Target, group-specific protein (possibly one domain of it): MFKKIGVITLLFFLLSTNAFANTNKQIEVFDCKKEMVVQKQSLDSAIQKEAVQYAKSITGPFKNLNVVPKDGHMIKIPLSKPVPITNQWLHTTIDEVLILLPLNEKPYIMLYDDENNPHFYYVKGDPKGLLKQMNVKIN

Starting binder, an 81-residue minibinder: MIYIDFIDLDEELQERIIEYLSDIDEKDLDNLIAVFAKNDDDEPKEDSLLLFVYNIKTKKYFGLPSEFFGDRILKKLEERL

Backbone model:
């Protein structure tokens, strides 16, 4: 909460808020070191589909005291419709996939369950293809 | 989620959290709630997932970038309080 200047120059983004379906459903990329969102883009059905496939590739629980990377990126991918996930750890629907990309470490994800409890997992997939499709500049 | 008074945590875990979240005022520990994501048991351990620390008097959060993804977590805390 330090950098709270409240001076977030997002004037540009005020103009694209019509919509139904709607308002806060954008894909957002957060730079952990700068502590700010550095990229936003419209929700895309192909990107949503890949994010869901990525979220279904859970290999095990993430275990670390520090859940937010100090360096790296986080990518929030909302889902236009809730998607069921059933495996040995979760039996729920999800409406968002958060991808956490620590610098030089294994990626992991956060999923909210239908009671809005967060769950953190390692995944099998490599996010590089998804990042390229989103044209995300990470480095 | 697991909510626990910060001072009830194991002392070694308290020290690691303070080192990790360097902005915590050590004179104010009695007012802190530590919030962890659910894990296999109810007692926080050193590999438990710390979401944030919350000061019930100043209403400050430590750890979570609430502008990006903490809103649902914070709302659950507020409903509990």
């Amino acid at each position: 909460m330090f950098k709270k200047i409240g001076v977030i120059t997002l004037l540009f983004f005020l103009l694209s808020t019509n919509a139904f379906a709607n308002t806060n459903k954008q894909i957002e990329v957060f730079d952990c070191k700068k502590e700010m969102v550095v990229q936003k883009q419209s929700l895309d059905s192909a990107i949503q589909k890949e994010a869901v496939q990525y979220a279904k590739s859970i290999t095990g629980p993430f275990k670390n005291l520090n859940v937010v990377p100090k360096d790296g990126h986080m990518i929030k991918i909302p889902l236009s419709k809730p998607v069921p996930i059933t495996n040995q750890w979760l039996h729920t629907t999800i409406d968002e996939v958060l991808i956490l990309l620590p610098l030089n470490e294994k990626p992991y994800i956060m999923l909210y369950d239908d009671e809005n409890n967060p769950h953190f997992y390692y995944v099998k997939g490599d996010p590089k293809g998804l990042l390229k499709q989103m044209n995300v500049k990470i480095n | 989620m697991i909510y626990i008074d910060f001072i009830d945590l194991d002392e070694e875990l308290q020290e690691r959290i303070i080192e990790y979240l360097s902005d915590i005022d050590e004179k104010d520990l009695d007012n802190l709630i530590a919030v962890f994501a659910k894990n296999d048991d109810d007692e926080p351990k050193e590999d438990s997932l710390l979401l944030f620390v919350y000061n019930i008097k100043t209403k400050k959060y430590f750890g979570l970038p609430s502008e990006f993804f903490g809103d649902r977590i914070l709302k659950k805390l507020e409903e509990r309080l």

The site spans a target sheet, including Phe30, Met74, Leu98, Met110, Tyr112 and Phe120, and the loop from Phe62 to Val68. All structures and binding effects here come from computation, not measurement. Each trial alters the reference, the best design so far, and its changes are dropped unless stated otherwise.

## Trial 1

With aspartate 40 to glutamate and serine 66 to leucine, binding is expected to stay level with the reference. The longer Glu40 reaches target Lys63 to form a salt bridge, while Leu66 stays clear of the target. Binder Leu64 gains target Val67 and Val68, but binder Ile73 loses target Pro118, so gains and losses may cancel.

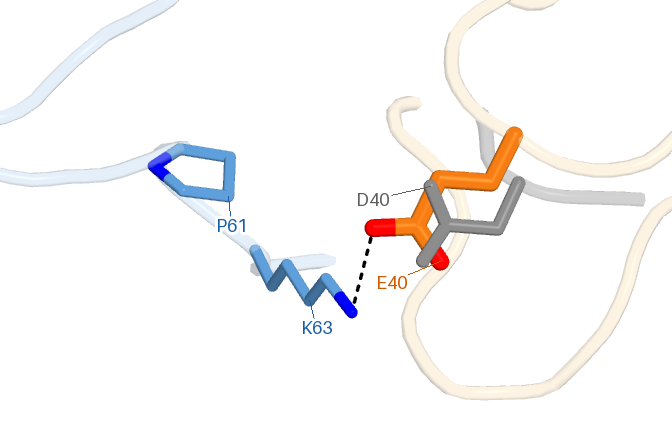
Aspartate 40 to glutamate near target Pro61 and Lys63, with the old side chain gray, the new one orange and target residues blue. Only one of the repeated predictions is pictured each time, with dashes for its possible hydrogen bonds; only those that persist from model to model count as bonds in the text.

## Trial 2

Carrying methionine 1 to leucine, isoleucine 17 to glycine and aspartate 23 to methionine, the binder is predicted to bind far more weakly. It repositions, position 1 leaves target Pro118, and positions 13 and 17 leave target Leu65. Glycine removes a hydrophobic side chain and may loosen the first helix. Position 23 has no lasting contact either way.

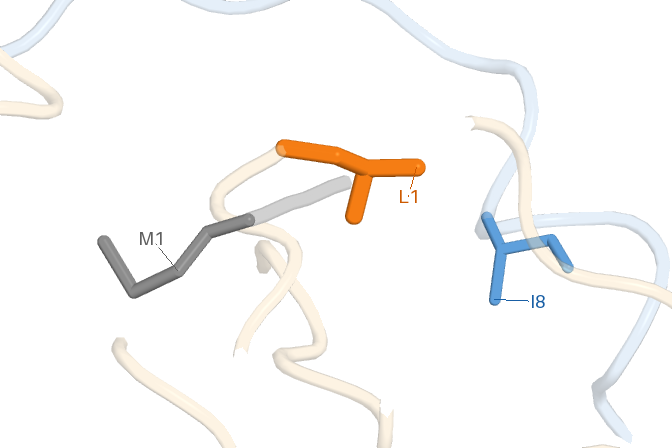
Methionine 1 to leucine near target Ile8, with the old binder overlaid on the new pose.

## Trial 3

With leucine 51 to phenylalanine, glutamate 67 to arginine and phenylalanine 68 to tyrosine, modelled binding appears greatly diminished. Phe51 keeps target Pro118 and Phe120. Arg67 pairs with target Glu28 but approaches the like-charged Lys40. Tyr68 hydrogen-bonds to target Glu28, giving up Val37 and the backbone bond to Lys76. The new polar contacts may not repay these costs.

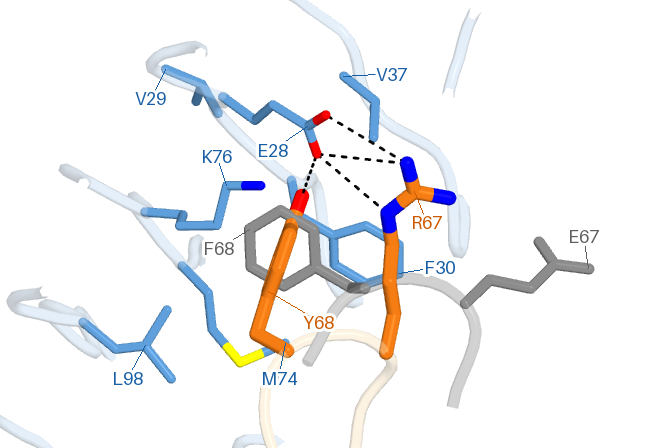
Phenylalanine 68 to tyrosine and glutamate 67 to arginine, with target Glu28, Phe30, Val37 and Lys76.

## Trial 4

For aspartate 23 to threonine, glutamate 46 to glutamine and leucine 49 to phenylalanine, the prediction is a decrease in binding. Phe49 retains target Phe62, Val67 and Phe120 but trades Lys63 and Asn64 for Asn66, perhaps because a ring fits this loop less well. Positions 23 and 46 remain at most marginal to the interface.

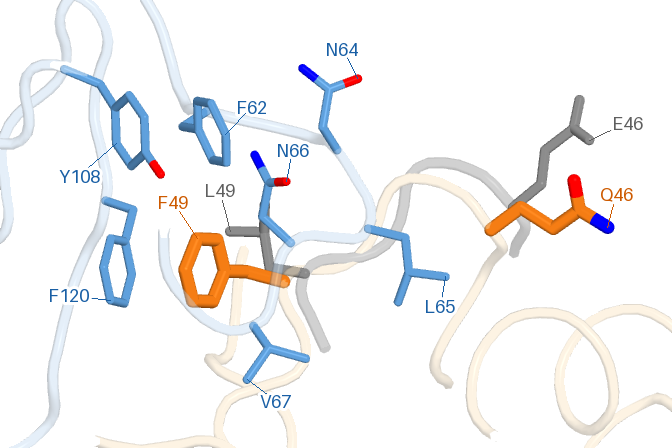
Leucine 49 to phenylalanine and glutamate 46 to glutamine, with target Phe62, Leu65, Val67 and Phe120.

## Trial 5

Methionine 1 to tryptophan and leucine 49 to phenylalanine send predicted binding sharply downward. Trp1 swaps contact with target Pro118 for a hydrogen bond to Asn117, and Phe49 holds only target Phe62 and Val67. Both Phe49 variants fare poorly, which casts suspicion on the ring without isolating it.

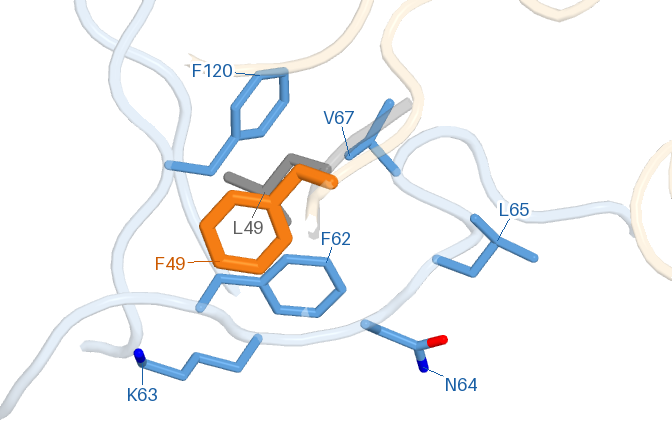
Leucine 49 to phenylalanine, with target Phe62, Val67 and Phe120.

## Trial 6

With isoleucine 4 to alanine, aspartate 23 to glutamate and serine 66 to proline, binding is expected to increase. None of these positions holds the target before or after, though binder Met1 gains a backbone hydrogen bond to target Asn117. Proline may stiffen the loop carrying binder Phe68 and Phe69, but the contacts leave the cause open. All three changes enter the reference.

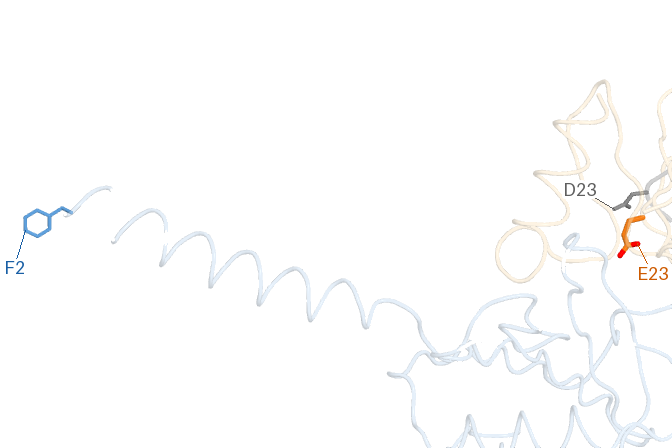
Aspartate 23 to glutamate near target Phe2.

## Trial 7

Carrying leucine 50 to tyrosine and proline 65 to isoleucine, the binder is predicted to be weaker than the reference. Tyr50 preserves both the backbone pairing and the packing with target Leu65. Binder Pro65 rests against target Phe30, Val68 and Met74, whereas isoleucine only grazes Val68, a loss that may contribute.

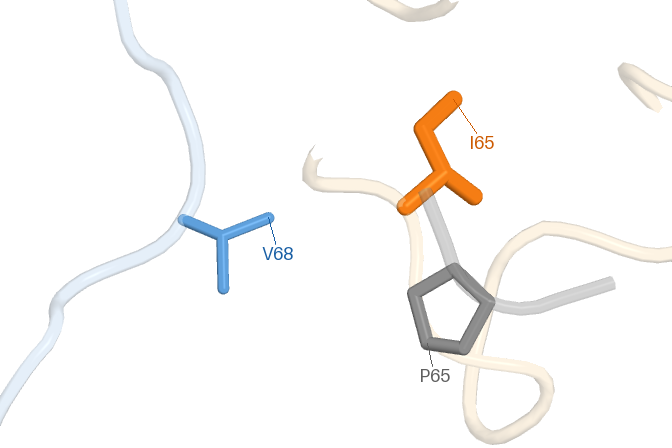
Proline 65 to isoleucine near target Val68, with the old binder overlaid on the new pose.

## Trial 8

In the presence of lysine 38 to isoleucine and leucine 64 to tyrosine, computed binding appears diminished. Position 38 loses its faint contact with target Asn117, while Tyr64 still meets target Val68. The binder moves, and its Met1 loses the backbone bond to target Asn117. A hydroxyl may suit the hydrophobic surface near position 64 poorly.

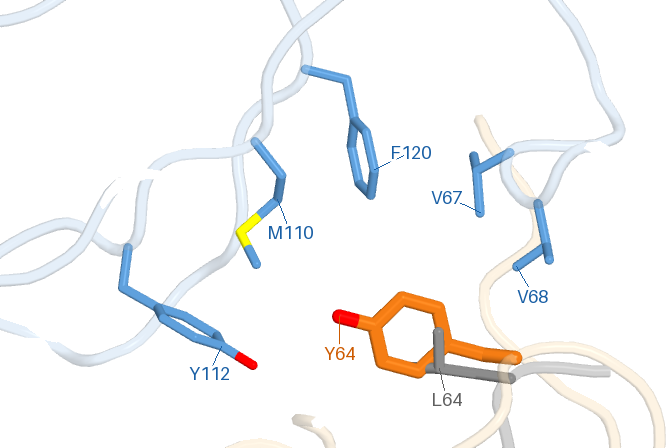
Leucine 64 to tyrosine near target Val67, Val68 and Phe120, with the old binder overlaid on the new pose.

## Trial 9

For proline 44 to isoleucine and leucine 49 to asparagine, the prediction is an increase in binding. Where leucine only packs, Asn49 hydrogen-bonds to the backbone of target Phe62 and Asn64 while keeping Val67 and Phe120. A small amide plausibly suits the loop's exposed backbone. Binder Asp47 also gains a backbone bond with target Asn64. Position 44 makes no lasting contact but could help by reshaping its loop. Both changes enter the reference.

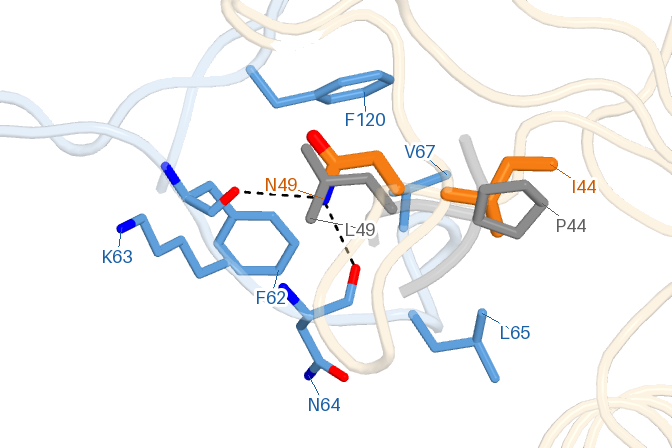
Leucine 49 to asparagine and proline 44 to isoleucine, with target Phe62, Asn64, Val67 and Phe120.

## Trial 10

Serine 48 to alanine, leucine 51 to tyrosine and phenylalanine 69 to histidine move predicted binding steeply downward. Position 48 stays peripheral, and Tyr51 adds a hydrogen bond to the backbone of target Pro118. His69 keeps target Leu98, Met110 and the bond to Tyr112, and adds Met74. Lost contacts thus offer no explanation, though burying a polar ring among hydrophobic residues may be costly.

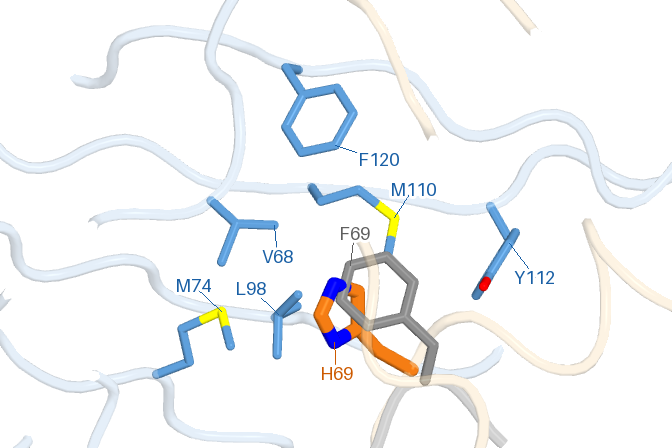
Phenylalanine 69 to histidine, with target Met74, Leu98, Met110 and Tyr112.

## Trial 11

With glutamate 46 to leucine, serine 48 to isoleucine and leucine 64 to phenylalanine, binding is expected to stay level. Leu46 remains peripheral, Ile48 pairs its backbone with target Leu65, and Phe64 adds target Phe120 to Val67 and Val68. A nonpolar ring seems tolerated here, without evident benefit.

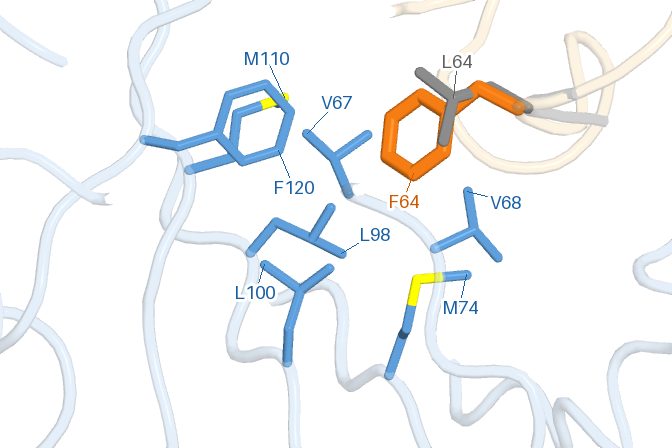
Leucine 64 to phenylalanine near target Val67, Val68 and Phe120, with the old binder overlaid on the new pose.

## Trial 12

Carrying arginine 16 to lysine and phenylalanine 68 to arginine, the binder is predicted to be weaker. It settles differently, and Lys16 largely withdraws from target Leu65. Arg68 forms a salt bridge with target Glu28 but abandons Phe30, Met74, Leu98 and its packing against Lys76. Repulsion from nearby target Lys40 may offset the bridge.

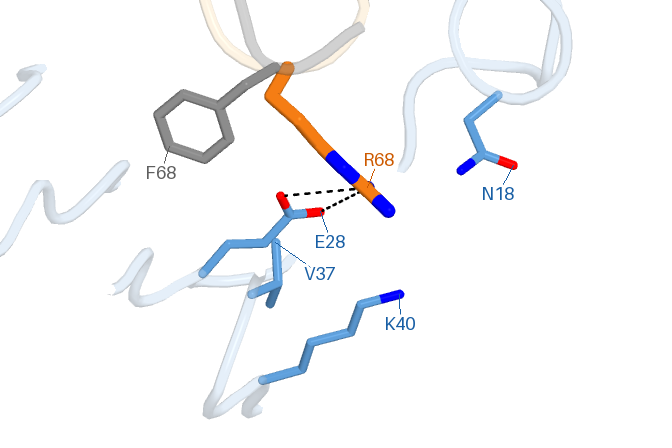
Phenylalanine 68 to arginine near target Glu28, Val37 and Lys40, with the old binder overlaid on the new pose.

## Trial 13

With tyrosine 3 to phenylalanine, tyrosine 20 to arginine and asparagine 49 to aspartate, modelled binding appears much diminished. Position 3 stays off the interface, and Arg20 moves from target Asn66 and Val68 to Asn64 and Leu65. Asp49 loses target Phe120 and the backbone bond to Phe62. Unlike asparagine, a charged aspartate side chain cannot donate hydrogen bonds, which may matter here.

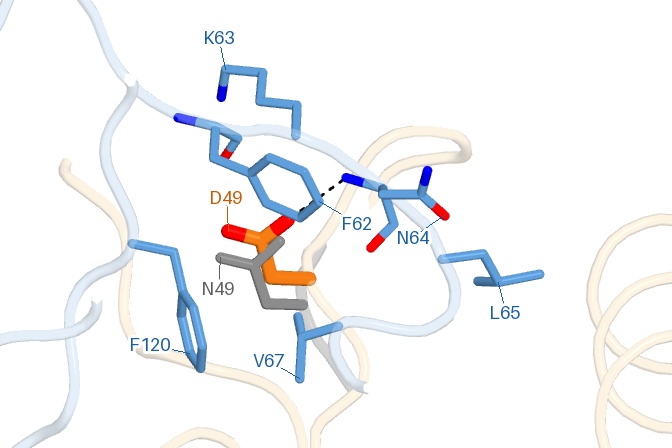
Asparagine 49 to aspartate, with target Phe62, Asn64 and Phe120.

## Trial 14

For leucine 64 to proline and proline 65 to leucine, the prediction is essentially no change in binding. Position 64 loosens from target Val67 and Val68, and position 65 leaves target Phe30 and Met74. Binder Pro66 picks up target Val68, and binder Arg72 pairs with target Glu96, possibly compensating. Binder Pro65 therefore seems replaceable in some settings.

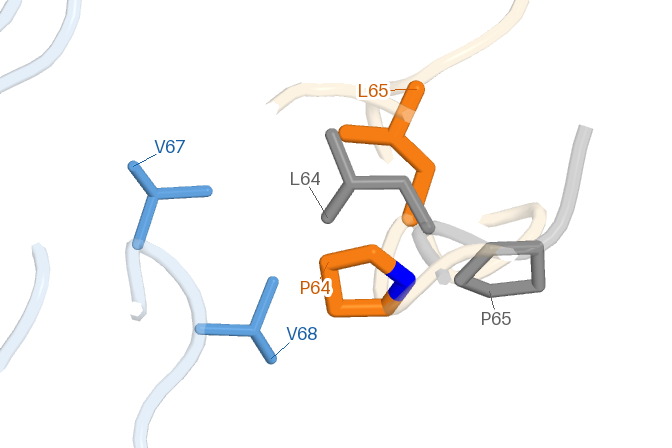
Leucine 64 to proline and proline 65 to leucine near target Val67 and Val68, with the old binder overlaid on the new pose.

## Trial 15

Tyrosine 20 to arginine and phenylalanine 68 to proline leave predicted binding about level. Arg20 keeps target Asn66 and the backbone bond to Val68, though it nears the positive Lys70. Pro68 retains target Glu28, Val37 and the backbone bond to Lys76, while binder Phe69 takes over packing with target Phe30 and Lys76. That cover may explain why the ring at 68 can be spared.

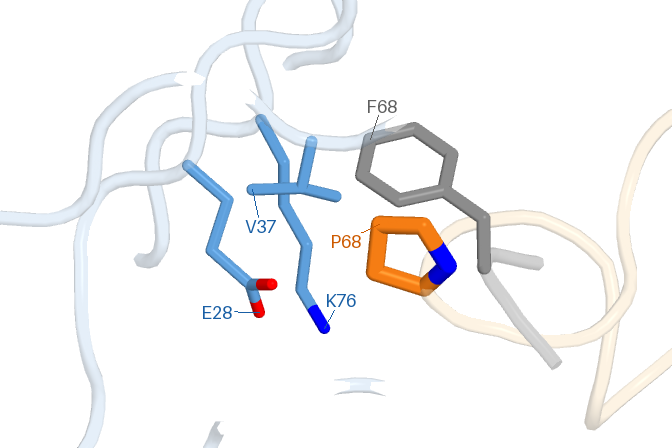
Phenylalanine 68 to proline near target Glu28, Val37 and Lys76, with the old binder overlaid on the new pose.

## Trial 16

With arginine 16 to tyrosine, serine 48 to asparagine and glycine 63 to valine, binding is expected to fall greatly. The binder is displaced, and the new residues only brush the target. Positions 16 and 17 leave target Leu65, and binder Met1 and Asp47 lose their backbone bonds. Valine may also resist a loop shape that glycine allows.

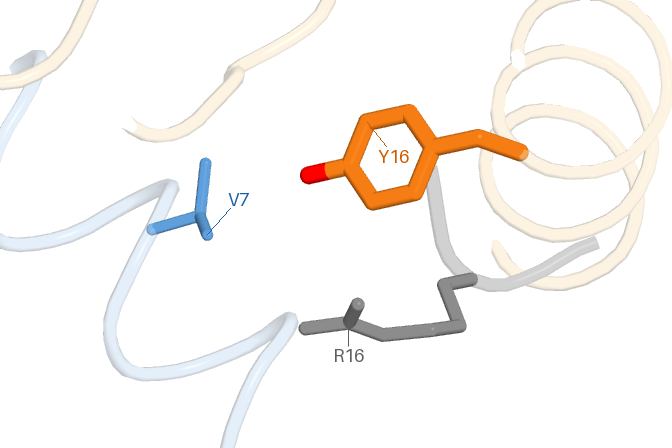
Arginine 16 to tyrosine near target Val7, with the old binder overlaid on the new pose.

## Trial 17

Carrying phenylalanine 36 to leucine and arginine 72 to leucine, the binder is predicted to be far weaker. Its placement is too uncertain to assign contacts. Leucine cannot reproduce Arg72's salt bridge with target Asp95 or its hydrogen bond to Asn116. Phe36 only skims target Leu65 but may support the binder's fold, so either change could be responsible.

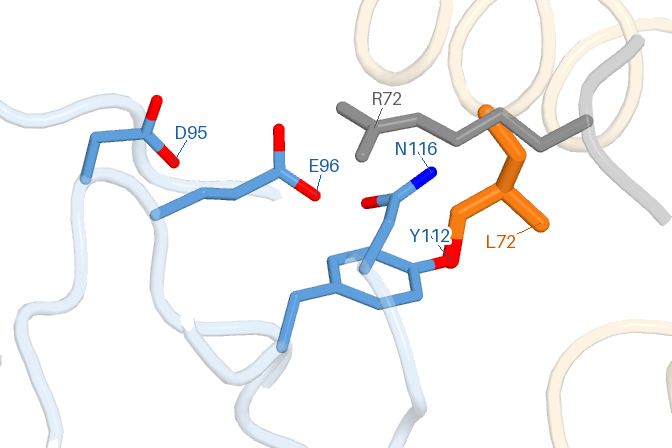
Arginine 72 to leucine, with target Asp95, Glu96, Tyr112 and Asn116.

## Trial 18

With lysine 38 to leucine, leucine 50 to valine and isoleucine 73 to phenylalanine, computed binding appears diminished. Leu38 settles against target Asn117, and Val50 keeps its hold on target Leu65. Phe73 loses target Pro118 and most of its contact with Tyr112, suggesting that the ring fits less well than isoleucine.

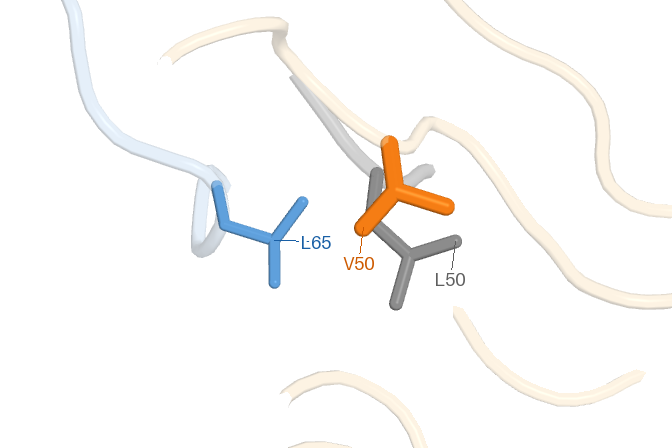
Leucine 50 to valine beside target Leu65.

## Final design

The best design comes from trial 9, with Ala4, Glu23, Ile44, Asn49 and Pro66. It is predicted to bind far better than the start, and its modelled interface is confident.

Final sequence: MIYADFIDLDEELQERIIEYLSEIDEKDLDNLIAVFAKNDDDEIKEDSNLLFVYNIKTKKYFGLPPEFFGDRILKKLEERL

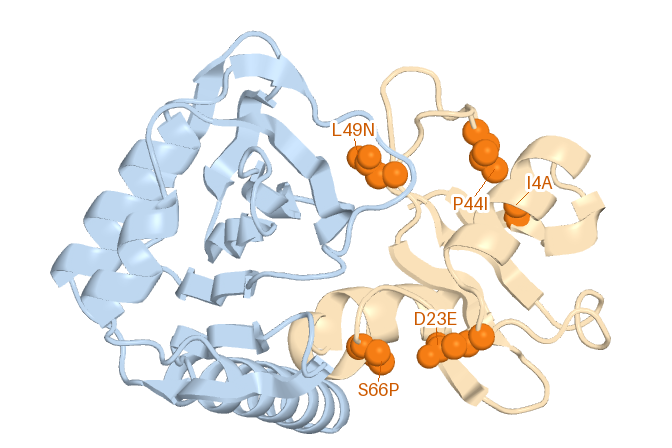
The final complex, with the target pale blue, the binder pale orange and side chains that differ from the start as orange spheres.

## What the target wants

Since every trial combines changes, preferences at single positions are inferences. Along the target loop, the predictions favor a small amide at binder position 49 for the backbone of target Phe62 and Asn64. They also favor backbone pairing from binder positions 47 and 50, with binder Leu13, Arg16, Ile17 and Leu50 enclosing target Leu65.

On the sheet, they favor binder Phe69 against target Leu98 and Met110, Arg72 toward target Asp95 and Asn116, and aliphatic side chains at 51 and 73 near target Pro118. Binder positions 64 and 68 seem to prefer nonpolar residues but tolerate different sizes.

The predictions argue against phenylalanine or aspartate at binder position 49, glycine at 17, histidine at 69, leucine at 72, rings at 51 or 73, and positive charge near target Lys40. An added salt bridge or hydrogen bond does not by itself signal better predicted binding.